Substitutions in a nanobody directed at a PPOX class probable F420-dependent enzyme

The target was a bacterial PPOX class probable F420-dependent enzyme.

Target sequence: MADFEMGTEQREAFLADLHVGVLAIERDGKGPLAVPIWYAYADGDVLISMAADSAKTTLLRRAGRATMTVQDERPPYRYVSVEGPVSIEAYDDVDAYDIEAVAKRYLGDEAGAQYAAANPSWEGTVIARITPERWLTVDYGAG

Starting nanobody (VHH), numbered sequentially rather than by an antibody scheme: DVQLVESGGGLVQPGGSLRLSCAASESDFSSYDMAWYRQGPGEQRELVAVILYSGSAIYADSVKGRFTISRDNAKNMVYLLMSNLRPEDTAVYYCNRLVSGPWGQGTQVTVSS

Predicted structure:
């Protein structure tokens, strides 16, 4: 079989590029919750901001693990899916998460800066950290 | 998953006001940042205003000082109060989650004498 698997540098570069990720979280006895979400890839971890009291946060605390998948939508197709344990950390405790850089990446410089400034303390926000343990990677352009 | 129904558009004279409403069927509505977008004839859809889940708001420069976004989490509603309307505000207005969601039909706002 042709090896379409990405190397370590390639998959990390892919995660660092601009994608809206799909976060998948287990639900007992149901299909998983799967939602589009902004993320950052920093220091080898996937970092996702969310409201401390959201359904996503509750499910992540219960499941203790999650999967995130990102993809290209145009040929040649590429995707990365990463799964691992999740920790939920206070916003202020995660130095690697730069809300302004994230917002600018998704919204552009002006709107992103306004987004980051709109909540002076980001009280009520937590960071979900996925520590990658398992990777599924495909780059059909590598052949 | 999410249904978004925009309403409140119409024909208004320059300098007039309108209040747009967005009904969301999202079960975890209070945890999402919500936004209004608009699309004029032959134009790309553009961000107009955002209401963060915290209640804080941001605005595009073109509407700052004239438009006010707000939310009612108990009713799963987002509002856009538009004041001092100008012909260039003519567009179809759409409500959505800031981070990707399905698009509704929108509500037409026409500012003309």
């Amino acid at each position: 079989m042709a090896d379409f698997e990405m190397g370590t540098e390639q998959r990390e570069a892919f995660l660092a590029d601009l994608h809206v990720g799909v976060l998948a979280i287990e639900r007992d006895g149901k299909g998983p919750l799967a939602v589009p979400i902004w993320y950052a890839y920093a220091d080898g971890d996937v970092l996702i901001s969310m409201a401390a009291d959201s359904a996503k946060t509750t499910l992540l605390r219960r499941a203790g693990r999650a999967t995130m998948t990102v993809q290209d939508e145009r040929p040649p197709y590429r995707y990365v899916s990463v799964e691992g344990p999740v920790s939920i950390e206070a916003y202020d405790d995660v130095d690697a998460y730069d809300i302004e850089a994230v917002a600018k990446r998704y919204l552009g410089d002006e709107a992103g800066a306004q987004y980051a400034a709109a909540n002076p303390s980001w009280e009520g926000t937590v960071i979900a950290r996925i520590t990658p343990e398992r990777w599924l990677t495909v780059d059909y352009g590598a052949g | 998953d999410v249904q978004l129904v925009e309403s409140g558009g119409g024909l208004v004279q320059p300098g007039g006001s309108l209040r747009l409403s967005c009904a969301a069927s999202e079960s975890d509505f209070s945890s999402y940042d919500m936004a209004w977008y608009r699309q004029g004839p032959g134009e790309q859809r553009e961000l107009v205003a955002v209401i963060l889940y915290s209640g804080s708001a941001i605005y595009a420069d073109s509407v700052k000082g004239r438009f006010t976004i707000s939310r009612d989490n108990a009713k799963n509603m987002v509002y856009l109060l538009m004041s001092n309307l100008r012909p260039e505000d003519t567009a179809v207005y759409y409500c959505n989650r800031l981070v990707s969601g399905p698009w509704g039909q929108g509500t037409q706002v026409t500012v003309s004498s």

All structures, and the effect of every substitution on binding, were computed rather than measured.

Variant 1. The binder was changed from Y to F at position 53 in CDR2 and from R to L at position 97 in CDR3, and it ranked better than the starting sequence. Y53 had rested against target A51 and hydrogen-bonded to target T125. Lacking the hydroxyl, F53 gave up that bond but lay against both A51 and G124 of the target, small residues that may suit a nonpolar ring. R97 had only grazed target P36, and L97 made no consistent contact. The gain could not be assigned to either substitution alone, and both were carried forward in the parent sequence.

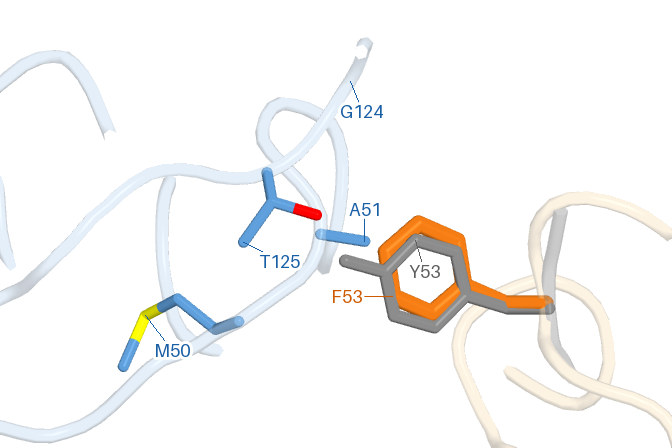
Y to F at binder position 53 near target M50, A51, G124 and T125, with the old side chain in gray, the new one in orange and target residues in blue. Dashes in these pictures mark polar contacts in a single prediction; the discussion ignores those that don't recur across predictions.

Variant 2. Combining F to K at position 53 with V to I at position 99 in CDR3 gave a variant that ranked far worse than the parent sequence. I99 covered the same target residues as valine (P36, I37 and W38), whereas K53 found no stable partner. In CDR1, D28 lost its packing and hydrogen bond with target A55, and S31 separated from target S54, although binder I58 gained a contact with target A111. This pattern pointed to the lysine as the likelier cause.

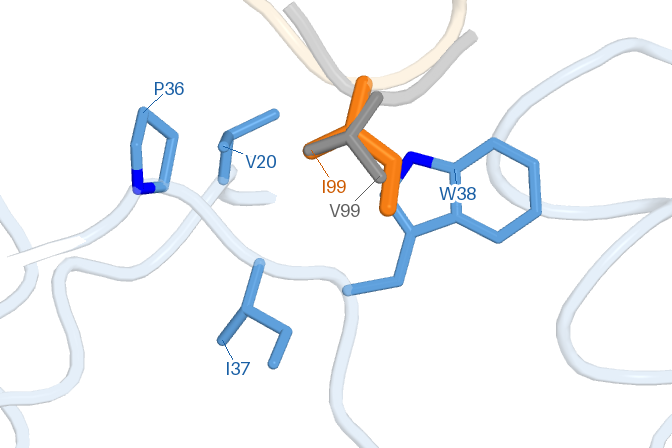
V to I at binder position 99, with target V20, P36, I37 and W38.

Variant 3. With Y to H at position 59 in CDR2 and V to P at position 99, the design ranked much worse. H59 brushed target Q114 as tyrosine had, and P99 still lay against target P36, I37 and W38. The neighboring binder residue L98, however, lost its contact with target Y115. Proline restricts the backbone and may have reshaped CDR3, but it was not tested alone.

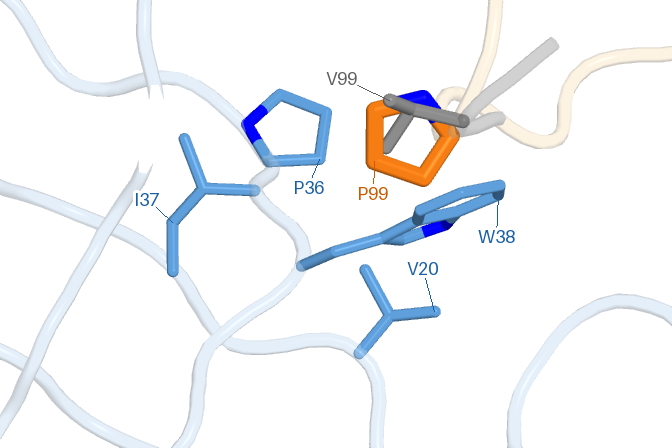
V to P at binder position 99, with target V20, P36, I37 and W38.

Variant 4. The substitutions S to T at position 56 in CDR2 and S to P at position 100 in CDR3 together ranked far worse. T56 remained against target A118 but lacked the hydrogen bond that serine had made to its backbone. P100, like the serine before it, only skimmed target P36. Elsewhere, binder I58 reached target A118, and binder D33 no longer packed against target Y115. The extra methyl group of threonine may have hindered the hydrogen bond, although the proline could also have contributed to the decline.

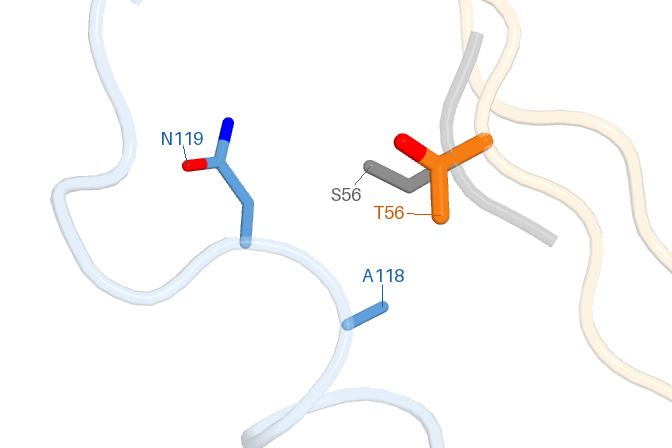
S to T at binder position 56, with target A118 and N119.

Variant 5. On its own, F to K at position 53 ranked far worse than the parent sequence. The contacts with target A51 and G124 disappeared, binder D28 and S31 again left target A55 and S54, and binder I58 again met target A111. Lysine was therefore sufficient to reproduce the changes of variant 2. A flexible, charged side chain apparently could not replace the ring, whose packing may also have kept CDR1 in place.

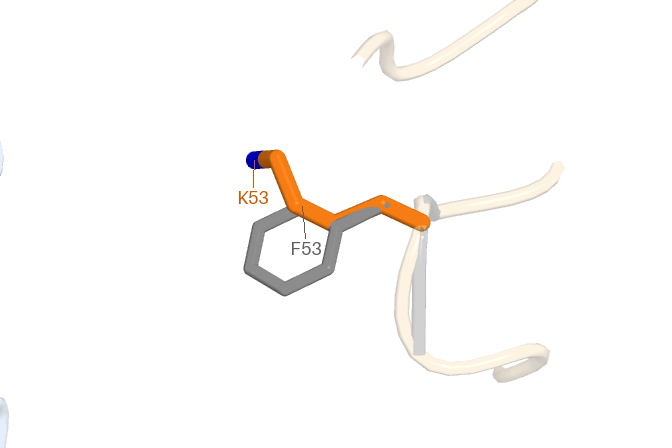
F to K at binder position 53, with the old binder superimposed on the new pose and no target residue near enough to be drawn.

Variant 6. Changing D to Q at position 28 in CDR1 and Y to G at position 59 led to a much worse ranking. In the parent sequence, D28 lay against target A55 and hydrogen-bonded to its backbone, while Y59 made only glancing contact with target Q114. The variant could not be placed reliably on the target, so its contacts offered no explanation. The longer glutamine may have fitted that hydrogen bond poorly, or glycine may have loosened the end of CDR2.

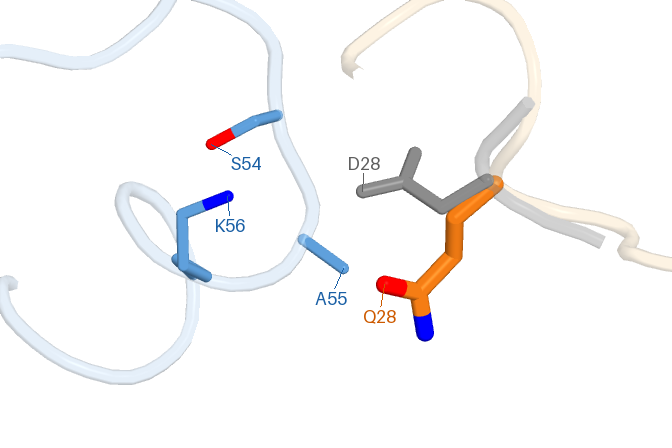
D to Q at binder position 28, with target S54, A55 and K56.

Variant 7. This variant carried F to T at position 53 and S to L at position 100, and it ranked far worse. T53 held no lasting contact, and L100, despite its size, still only grazed target P36. Packing was also lost between binder D33, L52 and S56 and target Y115, W122 and A118, respectively. Threonine was probably too short to stand in for the ring against target A51 and G124, though its effect was not separated from that of the leucine.

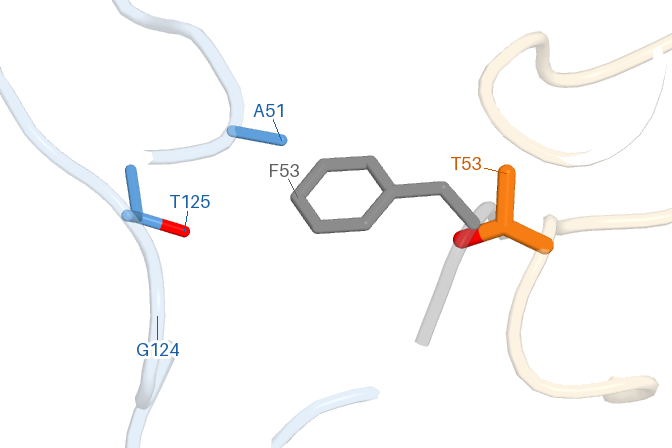
F to T at binder position 53, with target A51, G124 and T125.

Variant 8. Two CDR3 substitutions, L to I at position 98 and S to H at position 100, ranked much worse than the parent sequence. I98 met target W38, L107 and Y115 just as leucine had, and H100 made marginal contact with target V20 as well as P36. The contacts did not account for so large a drop.

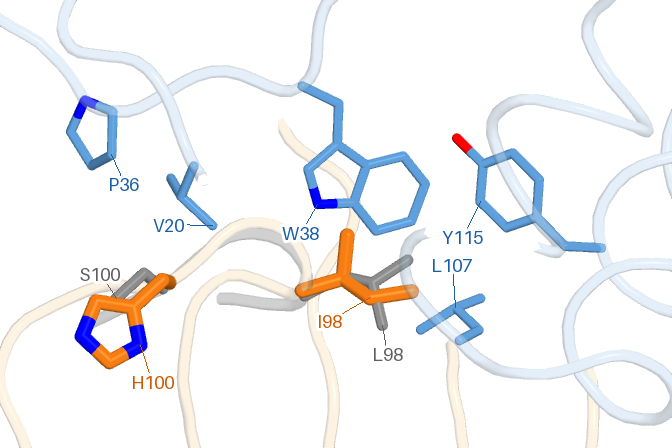
L to I at binder position 98 and S to H at position 100, with target V20, P36, W38, L107 and Y115.

Variant 9. When D to A at position 33 in CDR1 was paired with S to V at position 56, the design ranked far worse. D33 had hydrogen-bonded to target Y115, and S56 to the backbone of target A118. Neither new side chain could form such a bond. No dependable model of the complex emerged, so the loss of these polar anchors remained only a plausible explanation.

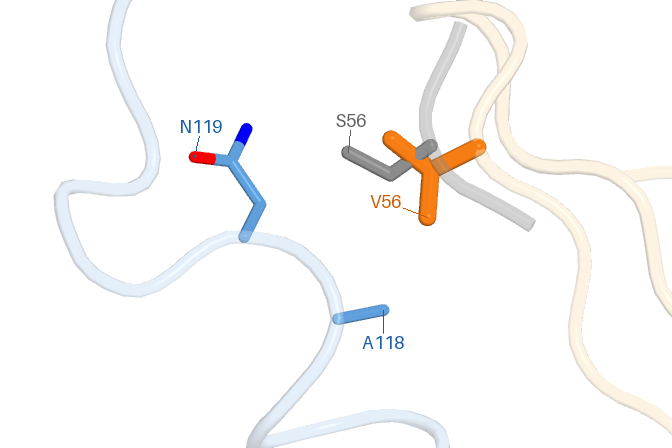
S to V at binder position 56, with target A118 and N119.

Variant 10. CDR2 received L to R at position 52 and S to L at position 54, and the result ranked far worse. R52 kept the contacts with target Y115 and W122 but lost the one with target A118. Binder S54 had lightly touched target N119, and L54 extended this to target S121, E123 and T125 without settling against any of them. A bulky charged group in a largely nonpolar site and a hydrophobic group among polar residues may each have been unfavorable.

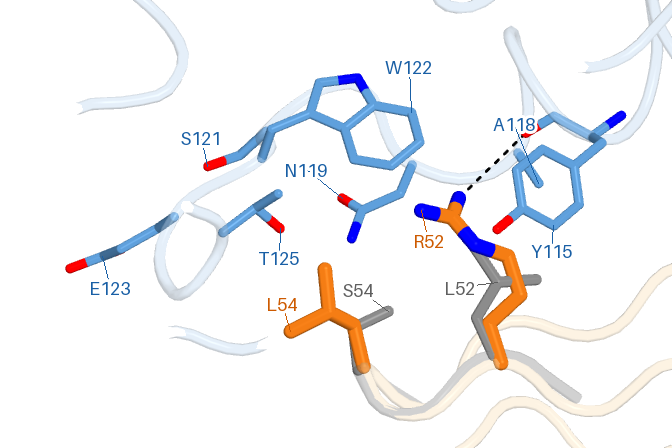
L to R at binder position 52 and S to L at position 54, with target Y115, A118, N119, S121, W122, E123 and T125.

Variant 11. The single substitution F to L at position 53 ranked much worse. L53 did not maintain the contacts with target A51 and G124, and, as with lysine, binder D28 and S31 came away from target A55 and S54. Hydrophobicity alone thus seemed insufficient, suggesting that the site favored the reach and flat face of an aromatic ring.

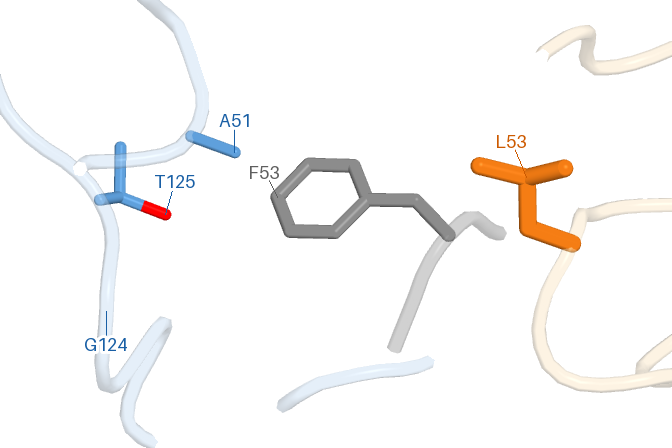
F to L at binder position 53, with target A51, G124 and T125.

Variant 12. Introducing L to W at position 52 together with Y to I at position 59 made the ranking far worse. L52 had fitted against target Y115, A118 and W122, whereas Y59 had scarcely reached target Q114. The placement of the variant was too uncertain for its contacts to be read. Tryptophan may have been too large for the site, but a contribution from the isoleucine could not be excluded.

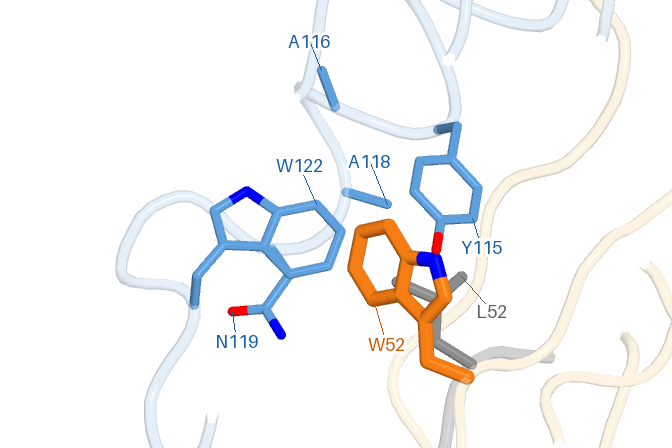
L to W at binder position 52, with target Y115, A116, A118, N119 and W122.

Variant 13. A variant bearing D to L at position 33 and F to Q at position 53 ranked much worse than the parent sequence. It lacked both the carboxylate that had hydrogen-bonded to target Y115 and the ring that had covered target A51 and G124. Either loss could have mattered, and no reliable bound arrangement was obtained to distinguish them.

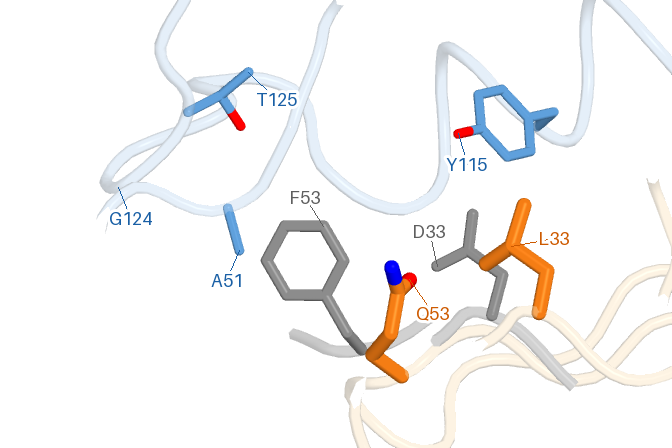
D to L at binder position 33 and F to Q at position 53, with target A51, Y115, G124 and T125.

Variant 14. With L to V at position 98 as its only substitution, the design ranked far worse. Leucine had spanned target W38, L107 and Y115, but valine reached only W38. A new contact between binder I58 and target A118 did not compensate. One carbon shorter, valine was probably unable to bridge this hydrophobic patch.

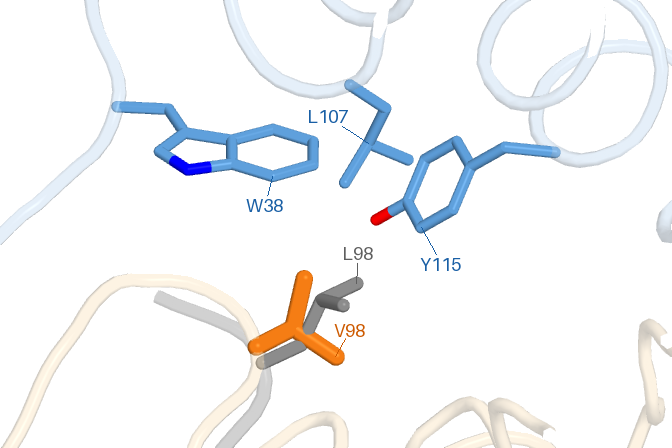
L to V at binder position 98, with target W38, L107 and Y115.

Variant 15. A change from L to M at position 52, made alone, ranked better than the parent sequence and was retained. M52 stayed against target Y115 and W122 and exchanged target A118 for N119. Binder S54 and S56 both gained hydrogen bonds to target N119, while binder F53 lost its contact with target G124. The unbranched, flexible methionine may have preserved the nonpolar packing while letting CDR2 settle toward N119.

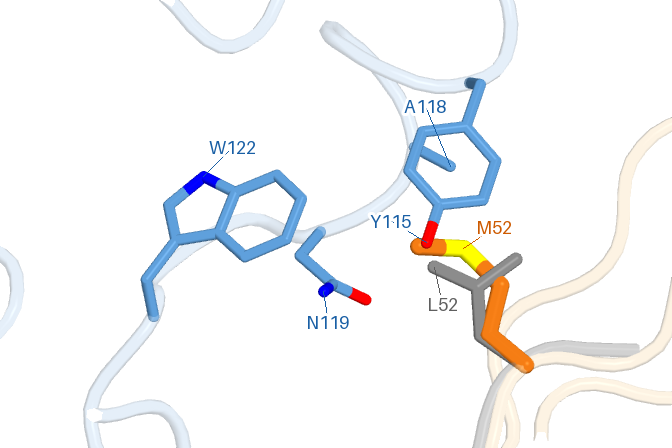
L to M at binder position 52, with target Y115, A118, N119 and W122.

Variant 15 was the best design overall. It carried L to M at position 52, Y to F at position 53 and R to L at position 97, ranked far better than the starting sequence, and had a confidently predicted interface.

Final sequence: DVQLVESGGGLVQPGGSLRLSCAASESDFSSYDMAWYRQGPGEQRELVAVIMFSGSAIYADSVKGRFTISRDNAKNMVYLLMSNLRPEDTAVYYCNLLVSGPWGQGTQVTVSS

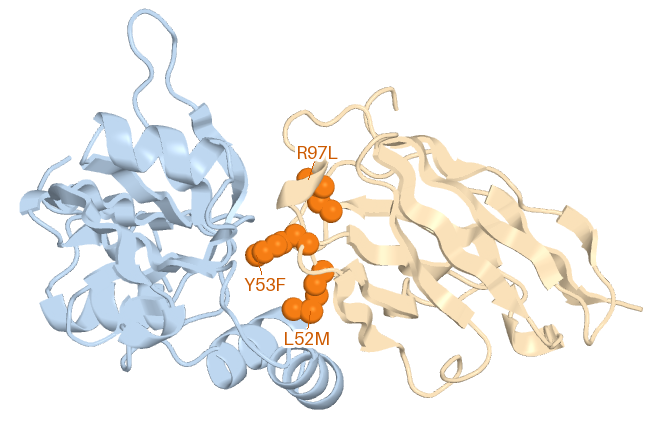
The whole final complex, with the target in pale blue, the binder in pale orange and the side chains that differ from the start as orange spheres.

Against this target, the predictions favored nonpolar side chains of particular shapes, with the clearest evidence at three binder positions: methionine at 52 against target Y115, N119 and W122, an aromatic ring at 53 against target A51, and leucine at 98 across target W38, L107 and Y115. Binder V99 added packing against target P36, I37 and W38, as did binder I58 against target Q114 and Y115. Around these, the best design kept short polar side chains, with binder D28 hydrogen-bonded to the backbone of target A55, D33 to target Y115, S56 to the backbone of target A118, and binder S54 and S56 to target N119.

The predictions argued most directly against lysine or leucine at position 53 and valine at 98. Arginine or tryptophan at 52, threonine or glutamine at 53, isoleucine at 98, and replacements of binder D28, D33, S56, Y59, V99 or S100 also appeared in variants that ranked far worse, but only alongside another substitution, so the case for avoiding each was less certain.